Recognition of an NAD(P)-binding domain by a minibinder

The target, from an NAD(P)-binding domain-containing protein: MTEARSRGHSVTGVTRDTSRHPGLRRGNAANVEDVVALSAGQDLVISATRPAPGREPELVTTTKAVLAGLAETGVRLLMVGGAASLTVPGTDRTVLDDPGLPPEIRAIAEACDSQLAVCQAETVVDWAYLSPPALLEPGVRTGRYRLGRDELIVDAEGNSAISMEDFAVALLDEAETPRHHRTRFTVGY

The starting binder, 63 residues long: MKKYSVEMLLLLAILKEAERRGKSKNKKKIAVLINSDDGEYYAKDLYGEEIEVERPDPIAVII

This is the structural model for those sequences.
């Protein structure tokens, strides 16, 4: 009897093509019927999809499908979003509007800004939108991070970052104790 | 050599943290949606340079 008793939260990874990931459940986040089926019986959906390069507008299409499906099942959404709409500290500009934004990431930044706007128009689903800081990368789990609202979190050296491990801590902290309802928040060191 | 997307790396971090919380009194059933597409899973830096990984290098995936 391999034991759920030693396990924490029950996590099901869902992706649209499982041929290369046999341990995941098949489901297409852009398909409303799939979202309904995969969310049934879940306490929470965490959506962390990314569009293919050159297809960034599909992020919005996928987000609308996720919201439509969750509106049917009543399951809460925790959206892993982007930093594009966060205000740069000390300025009135967002990350998207920063003149220093590299041109090659403009398409995904615009898609993430539109994604948040889609969530903000939502009136049924209990969504929370977690914007990562500027840099999200594998690192060290510390269990410590700062919470923010609409401003990019930067440290004393001006770096905006969090490890993927601590970002997961933040996601599961929110899953266990929901603090954010129909609003955006952010984390960082 | 394994290749990891940003989405797969995040899913793995979530799975590990979820398992680590075995003593939580507030356990949840969570579906995590990713696009582990048939596209490239090669680890790449922010500028698209392909890198060889035994383990994932940092990937800036911010915007």
């Amino acid at each position: 009897m391999t034991e759920a008793r030693s396990r924490g939260h029950s996590v099901t990874g869902v992706t649209r093509d499982t041929s290369r990931h046999p341990g995941l459940r098949r489901g297409n986040a852009a398909n409303v019927e799939d979202v309904v089926a995969l969310s049934a019986g879940q306490d929470l959906v965490i959506s962390a999809t990314r569009p293919a390069p050159g297809r960034e507008p599909e992020l919005v299409t996928t987000t609308k499908a996720v919201l439509a499906g969750l509106a049917e099942t009543g399951v809460r959404l925790l959206m892993v979003g982007g930093a594009a709409s966060l205000t740069v500290p000390g300025t009135d500009r967002t990350v998207l509007d920063d003149p220093g934004l590299p041109p090659e990431i403009r398409a995904i930044a615009e898609a993430c800004d539109s994604q948040l706007a889609v969530c903000q128009a939502e009136t049924v689903v209990d969504w929370a939108y977690l914007s990562p800081p500027a840099l999200l990368e594998p690192g060290v789990r510390t269990g410590r991070y700062r919470l923010g609202r609409d401003e990019l979190i930067v440290d004393a050296e001006g770096n905006s970052a969090i490890s993927m491990e601590d970002f997961a801590v933040a996601l599961l902290d929110e899953a266990e104790t929901p603090r954010h309802h129909r609003t955006r928040f952010t984390v960082g060191y | 050599m394994k290749k990891y997307s940003v989405e797969m790396l995040l899913l793995l971090a979530i799975l590990k943290e979820a398992e680590r919380r075995g003593k939580s009194k507030n356990k949840k059933k969570i579906a995590v949606l990713i696009n582990s597409d048939d596209g490239e899973y090669y680890a790449k830096d922010l500028y698209g340079e392909e890198i060889e990984v035994e383990r994932p290098d940092p990937i800036a995936v911010i915007i």

The binder's first helix lay against nonpolar target residues including Val11, Val80, Phe167 and Leu171, and reached the acidic Asp173 and Glu176. Binder residues 28 to 34 formed a strand, hydrogen-bonded between the target strands around Thr12 and Ile46. All structures and outcomes here were computed, and none was tested by experiment. Each trial edited the best binder so far, called the parent sequence.

Trial 1. Change: Glu7 to Lys, Asn26 to Ile and Asp57 to Trp. Predicted hold on the target: looser. Glu7 had hydrogen-bonded to the backbone of target Arg50, and Asn26 to that of target Glu176. Both bonds disappeared, and Lys7 brought a positive charge near the arginine, which may have added to the cost. Trp57 only grazed the target.

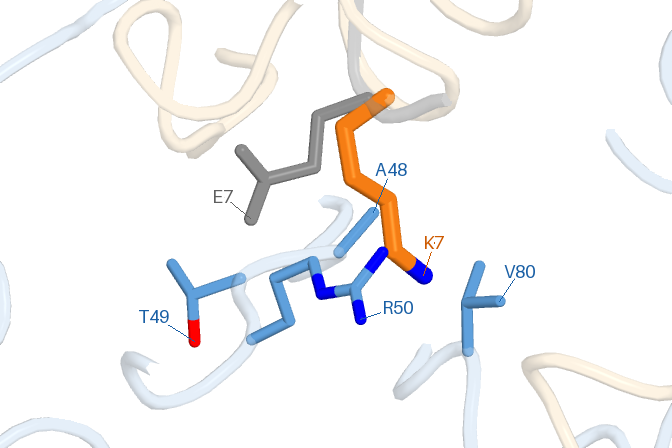
Glu7 to Lys near target Thr49 and Arg50, with the old side chain gray, the new one orange and target residues blue. These views use one predicted model apiece and draw its polar contacts as dashes; the text goes by what most predictions agree on, which may be fewer bonds.

Trial 2. Leu9 to Tyr, Ser36 to Gln and Tyr41 to Gln were together predicted to be affinity-neutral. On the helix, Tyr9 kept contact with target Met164, reached Pro138 and hydrogen-bonded to Glu165. Position 36 lost its backbone bond to target Thr15, and position 41 its packing against Arg20. Gains and losses may have cancelled.

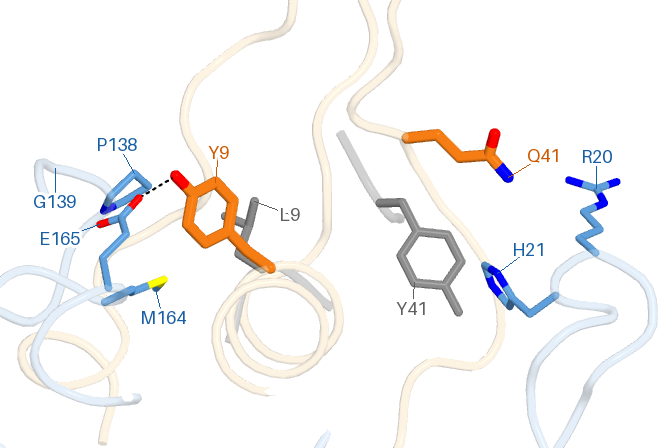
Leu9 to Tyr and Tyr41 to Gln, with target Arg20, Pro138, Met164 and Glu165.

Trial 3. Summary for Ala18 to Ile, Ile30 to His and Ser36 to Ala: a large predicted setback. The binder shifted. Ile18 reached target Val11 and Leu172 but lost alanine's backbone bond to His9. In the strand, His30 bonded to target His9 but lost contact with Ile46. Added bulk and a polar ring among nonpolar neighbours plausibly disturbed the fit.

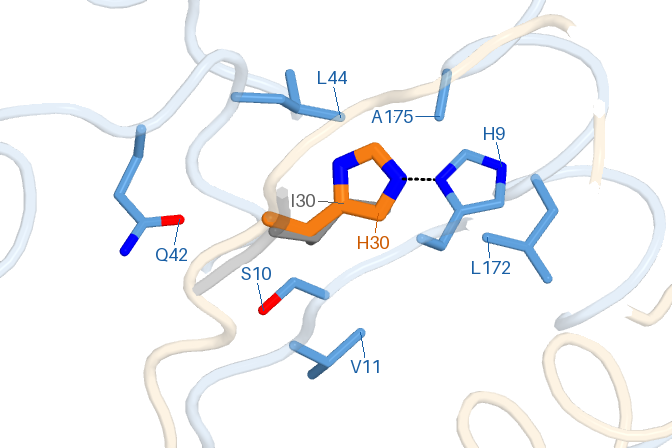
Ile30 to His among target His9, Val11 and Leu44.

Trial 4. Change: Lys28 to Asn, Ile30 to Ser and Ile34 to Tyr. Modelled hold: far looser. The binder adopted a different pose, in which none of these strand positions kept a steady contact. Isoleucine favors strands and buries well, so removing two may have undermined the pairing.

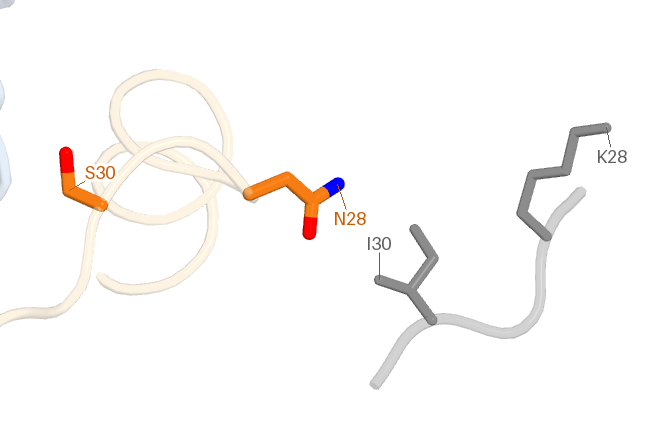
Ile30 to Ser and Lys28 to Asn, with the parent binder overlaid on the variant's pose and no target residue near enough to draw.

Trial 5. Leu11 to Ile, Ala13 to Tyr and Leu33 to Ser were predicted to be strongly affinity-reducing. Leu33 had nestled among target Val14, Ala29, Leu38, Val45, Ser47 and Val66. Serine kept only the backbone bonds, probably leaving a hydrophobic pocket empty. Ile11 drew back from target Gly13 and Leu24, while Tyr13 added contacts with Pro138 and Glu165.

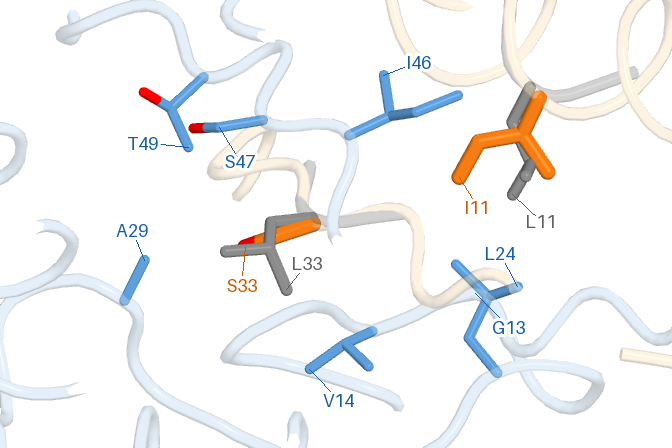
Leu33 to Ser and Leu11 to Ile, with target Gly13, Val14, Leu24 and Ser47.

Trial 6. Summary for Glu7 to Gln, Arg21 to Ser and Gly22 to Leu: a large computed setback. Arg21 had formed salt bridges with target Asp173 and Glu176 and rested on Leu172. The short, neutral serine retained just a hydrogen bond to Glu176. Gln7 lost the bond to target Arg50, and Leu22's packing against target Arg7 evidently did not compensate.

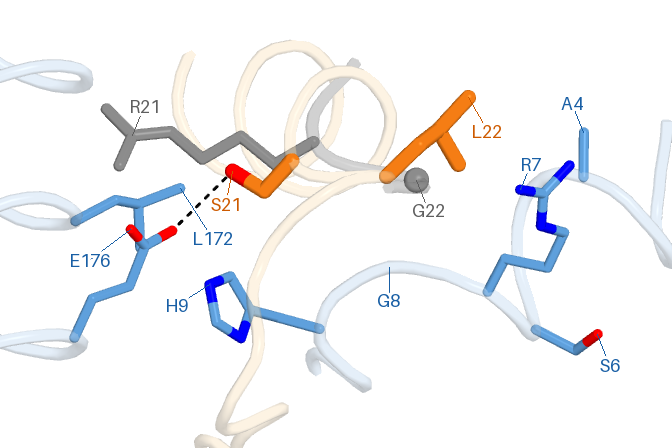
Arg21 to Ser and Gly22 to Leu, with target Arg7, Leu172 and Glu176.

Trial 7. Change: Ile14 to Thr, Ala18 to Leu and Ile62 to Val. Expected hold: far looser. The smaller, polar Thr14 exchanged target Val11 and Leu171 for Leu172, and Val62 lost its packing on Ala134 and Leu136. Leu18, like isoleucine before it, gained nonpolar contacts but lost the bond to target His9, again suggesting limited room.

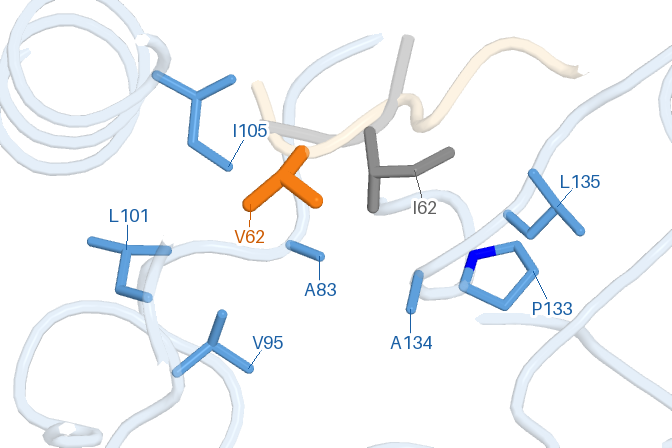
Ile62 to Val near target Pro133, Ala134 and Leu135.

Trial 8. Ala18 to Pro, Val32 to Ile and Ile34 to Leu were predicted to be strongly affinity-reducing. No reliable pose emerged, so contacts could not explain the result. Proline tends to break helices, but the two edits in the pairing strand may also have mattered.

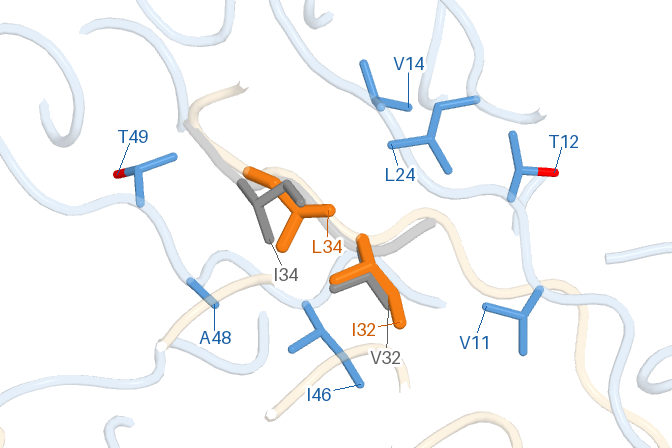
Val32 to Ile and Ile34 to Leu, with target Thr12, Val14 and Ile46.

Trial 9. Summary for Val6 to Asn, Arg21 to Lys and Lys29 to Ala: a predicted setback. Lys21 preserved both salt bridges but lost the bond to the backbone of target Val169, suggesting that arginine's forked head offered more than charge. Position 6 moved from target Arg50 to Met164, and Ala29 kept its predecessor's contacts.

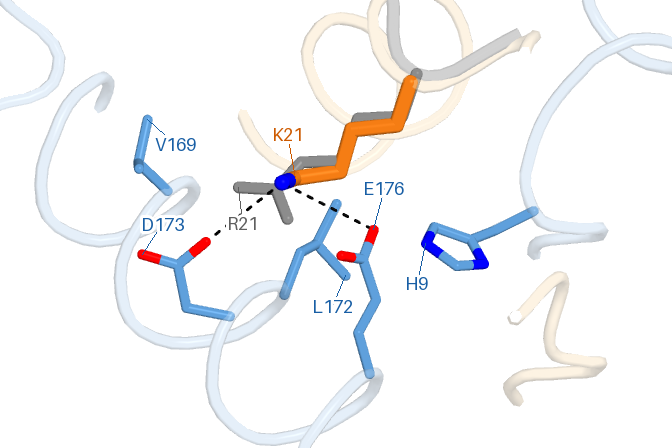
Arg21 to Lys beside target Val169, Asp173 and Glu176.

Trial 10. Change: Lys27 to Gly, Asp37 to Asn and Ile63 to Val. Predicted hold: tighter. Asn37 traded a salt bridge with target Arg16 for a bond to the Asp17 backbone and contact with His21. Gly27 lost its bond to target Arg7, and Val63 remained peripheral. Binder Ile14, Ile30 and Val32 gained nonpolar contacts, perhaps reflecting better seating, though no single edit could be credited. This variant became the parent sequence.

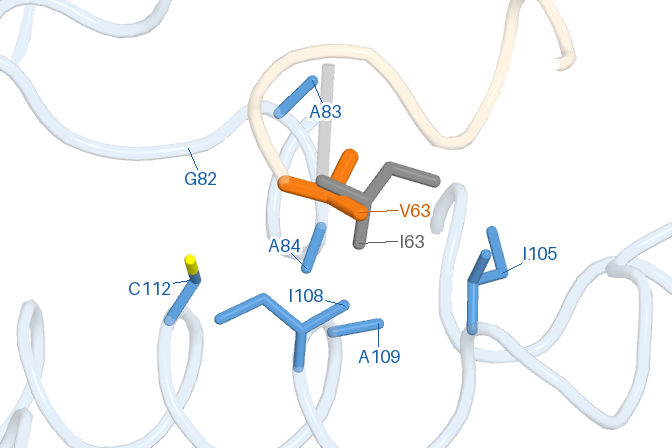
Ile63 to Val near target Ala83, Ile108 and Cys112.

Trial 11. Gly22 to Glu, Gly48 to Phe and Ile62 to Ala were predicted to be affinity-enhancing. Position 22, previously only brushing the target, now bonded through its backbone to Ser6 and Gly8, so loop shape may have mattered more than charge. Phe48 made no steady contact, and Ala62 still rested on target Pro132. All three edits entered the parent sequence.

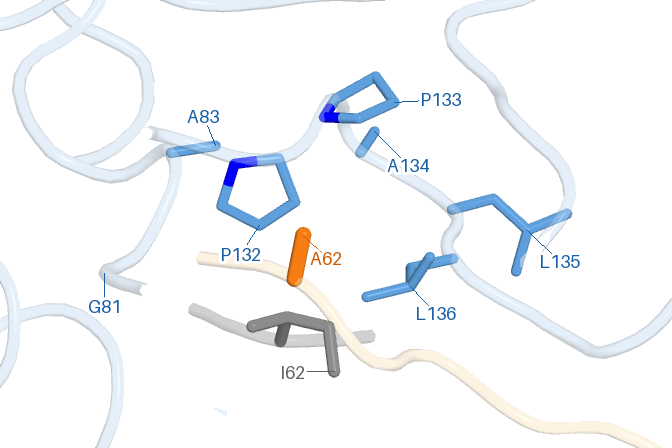
Ile62 to Ala beside target Pro132 and Ala134.

Trial 12. Summary for Asn26 to Lys, Gly39 to Pro and Pro58 to Gly: a neutral change in the prediction. Lys26 replaced a hydrogen bond to target Glu176 with one to Thr177, apparently an even exchange. Loop positions 39 and 58 had no lasting target contact before or after.

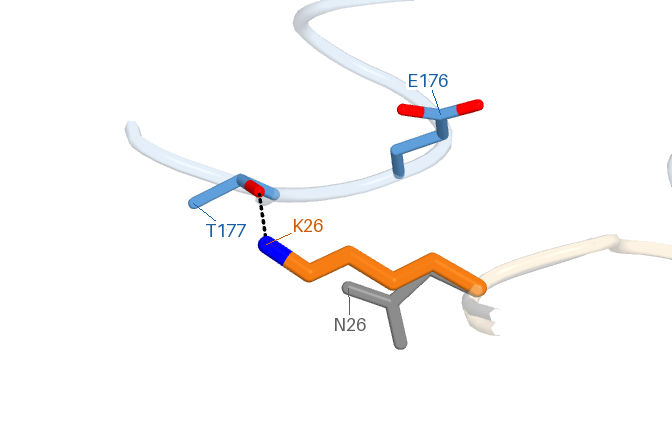
Asn26 to Lys beside target Glu176 and Thr177.

Trial 13. Change: Asn26 to Lys, Gly39 to Pro and Ile59 to Tyr. Modelled hold: neither tighter nor looser. Lys26 again bonded to target Thr177. Whereas Ile59 had skimmed target Leu135, tyrosine settled against Val95, Leu101 and Pro102, a new patch that brought no evident benefit.

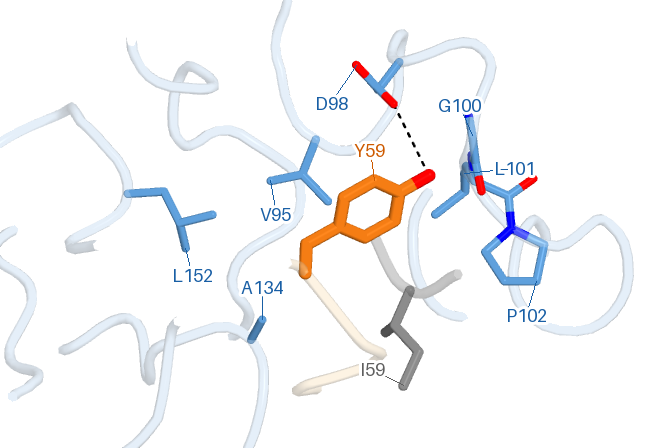
Ile59 to Tyr near target Val95, Leu101 and Pro102, with the parent binder overlaid on the variant's pose.

Trial 14. Arg21 to Glu, Val53 to Ile and Ala62 to Arg were predicted to be strongly affinity-reducing. Glu21 lost all of arginine's contacts, probably repelled by target Asp173 and Glu176. Arg62 left target Pro132, while Ile53 stayed against Pro138.

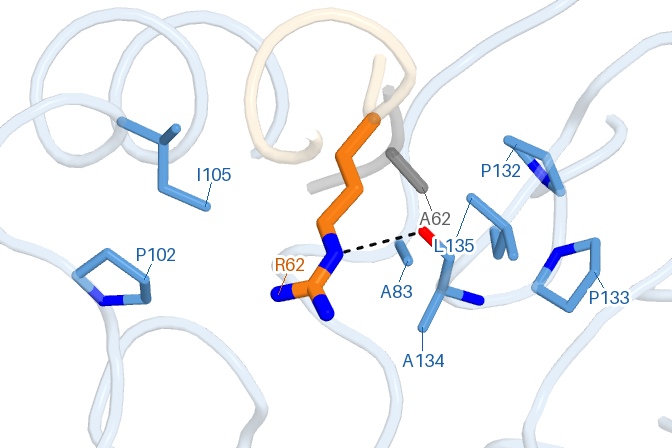
Ala62 to Arg near target Pro132, Pro133 and Ala134.

Trial 15. Summary for Glu40 to Gly, Ala60 to Arg and Val61 to Tyr: a neutral computed change. Position 40 stayed clear of the target, Arg60 grazed it, and Tyr61 gained packing on target Leu135. The loss of binder Asp38's salt bridge with target Arg20 may have offset that gain.

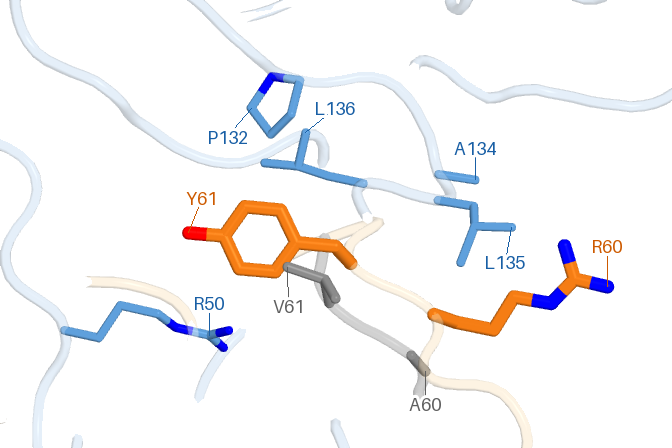
Val61 to Tyr and Ala60 to Arg, with target Ala134 and Leu135.

Trial 16. Change: Leu10 to Met, Lys28 to Gln and Ile34 to Pro. Expected hold: far looser. Pro34, lacking an amide hydrogen, lost the backbone pairing with target Val14, a likely contributor. Met10 exchanged target Val80 for Ala168. Gln28 bonded to the target Ala175 backbone but gave up contact with Glu176.

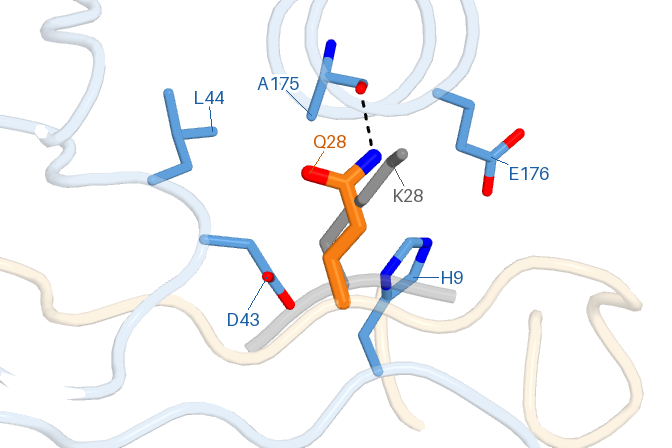
Lys28 to Gln among target His9, Asp43, Ala175 and Glu176.

Trial 17. Val6 to Gly, Gly27 to Leu and Lys29 to Asn were predicted to be affinity-neutral. Gly6 withdrew from target Met164, and Leu27 swapped a bond to Arg7 for packing on Gly8 and His9. Asn29 kept its contacts with target residues 42 to 44, presumably because they relied mainly on backbone.

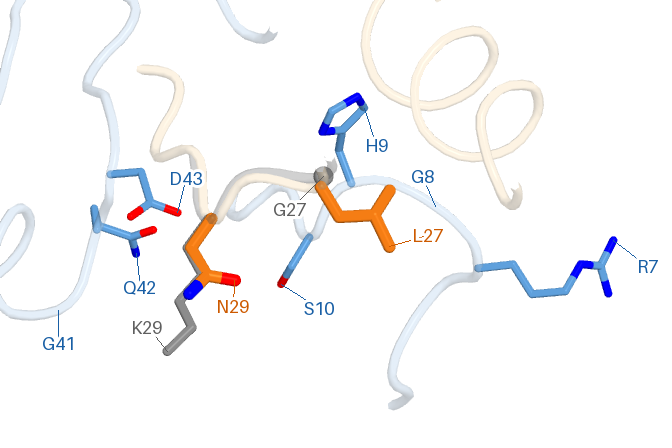
Lys29 to Asn and Gly27 to Leu, with target Gly8, His9, Gln42 and Asp43.

The best design came from trial 11 and also carried the edits of trial 10. It was predicted to bind better than the start, with a confidently modelled interface.

Its sequence: MKKYSVEMLLLLAILKEAERREKSKNGKKIAVLINSNDGEYYAKDLYFEEIEVERPDPIAVAV

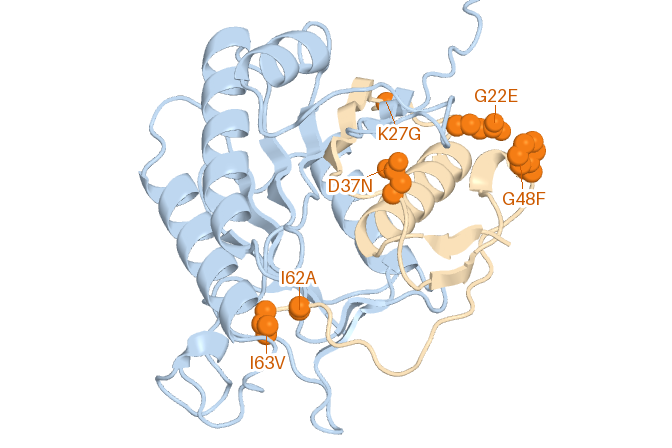
The final complex, with the target pale blue, the binder pale orange and side chains that differ from the start as orange spheres.

Because edits came in threes, lessons about single positions remained inferences. The predictions favored an unbroken binder strand from 28 to 34, with Lys28 near the target's acidic residues, isoleucines at 30 and 34, and Leu33 filling the pocket by target Val14 and Leu38. On the helix they favored aliphatic side chains at 10, 11 and 14, a small Ala18, Glu7 beside target Arg50, and Arg21 facing target Asp173 and Glu176. Gains came with loop edits, and positions 9, 29 and 59 to 61 appeared tolerant. The predictions argued against proline in the helix or pairing strand, polar replacements at 14, 30 or 33, bulk at 18, and a short or acidic side chain at 21.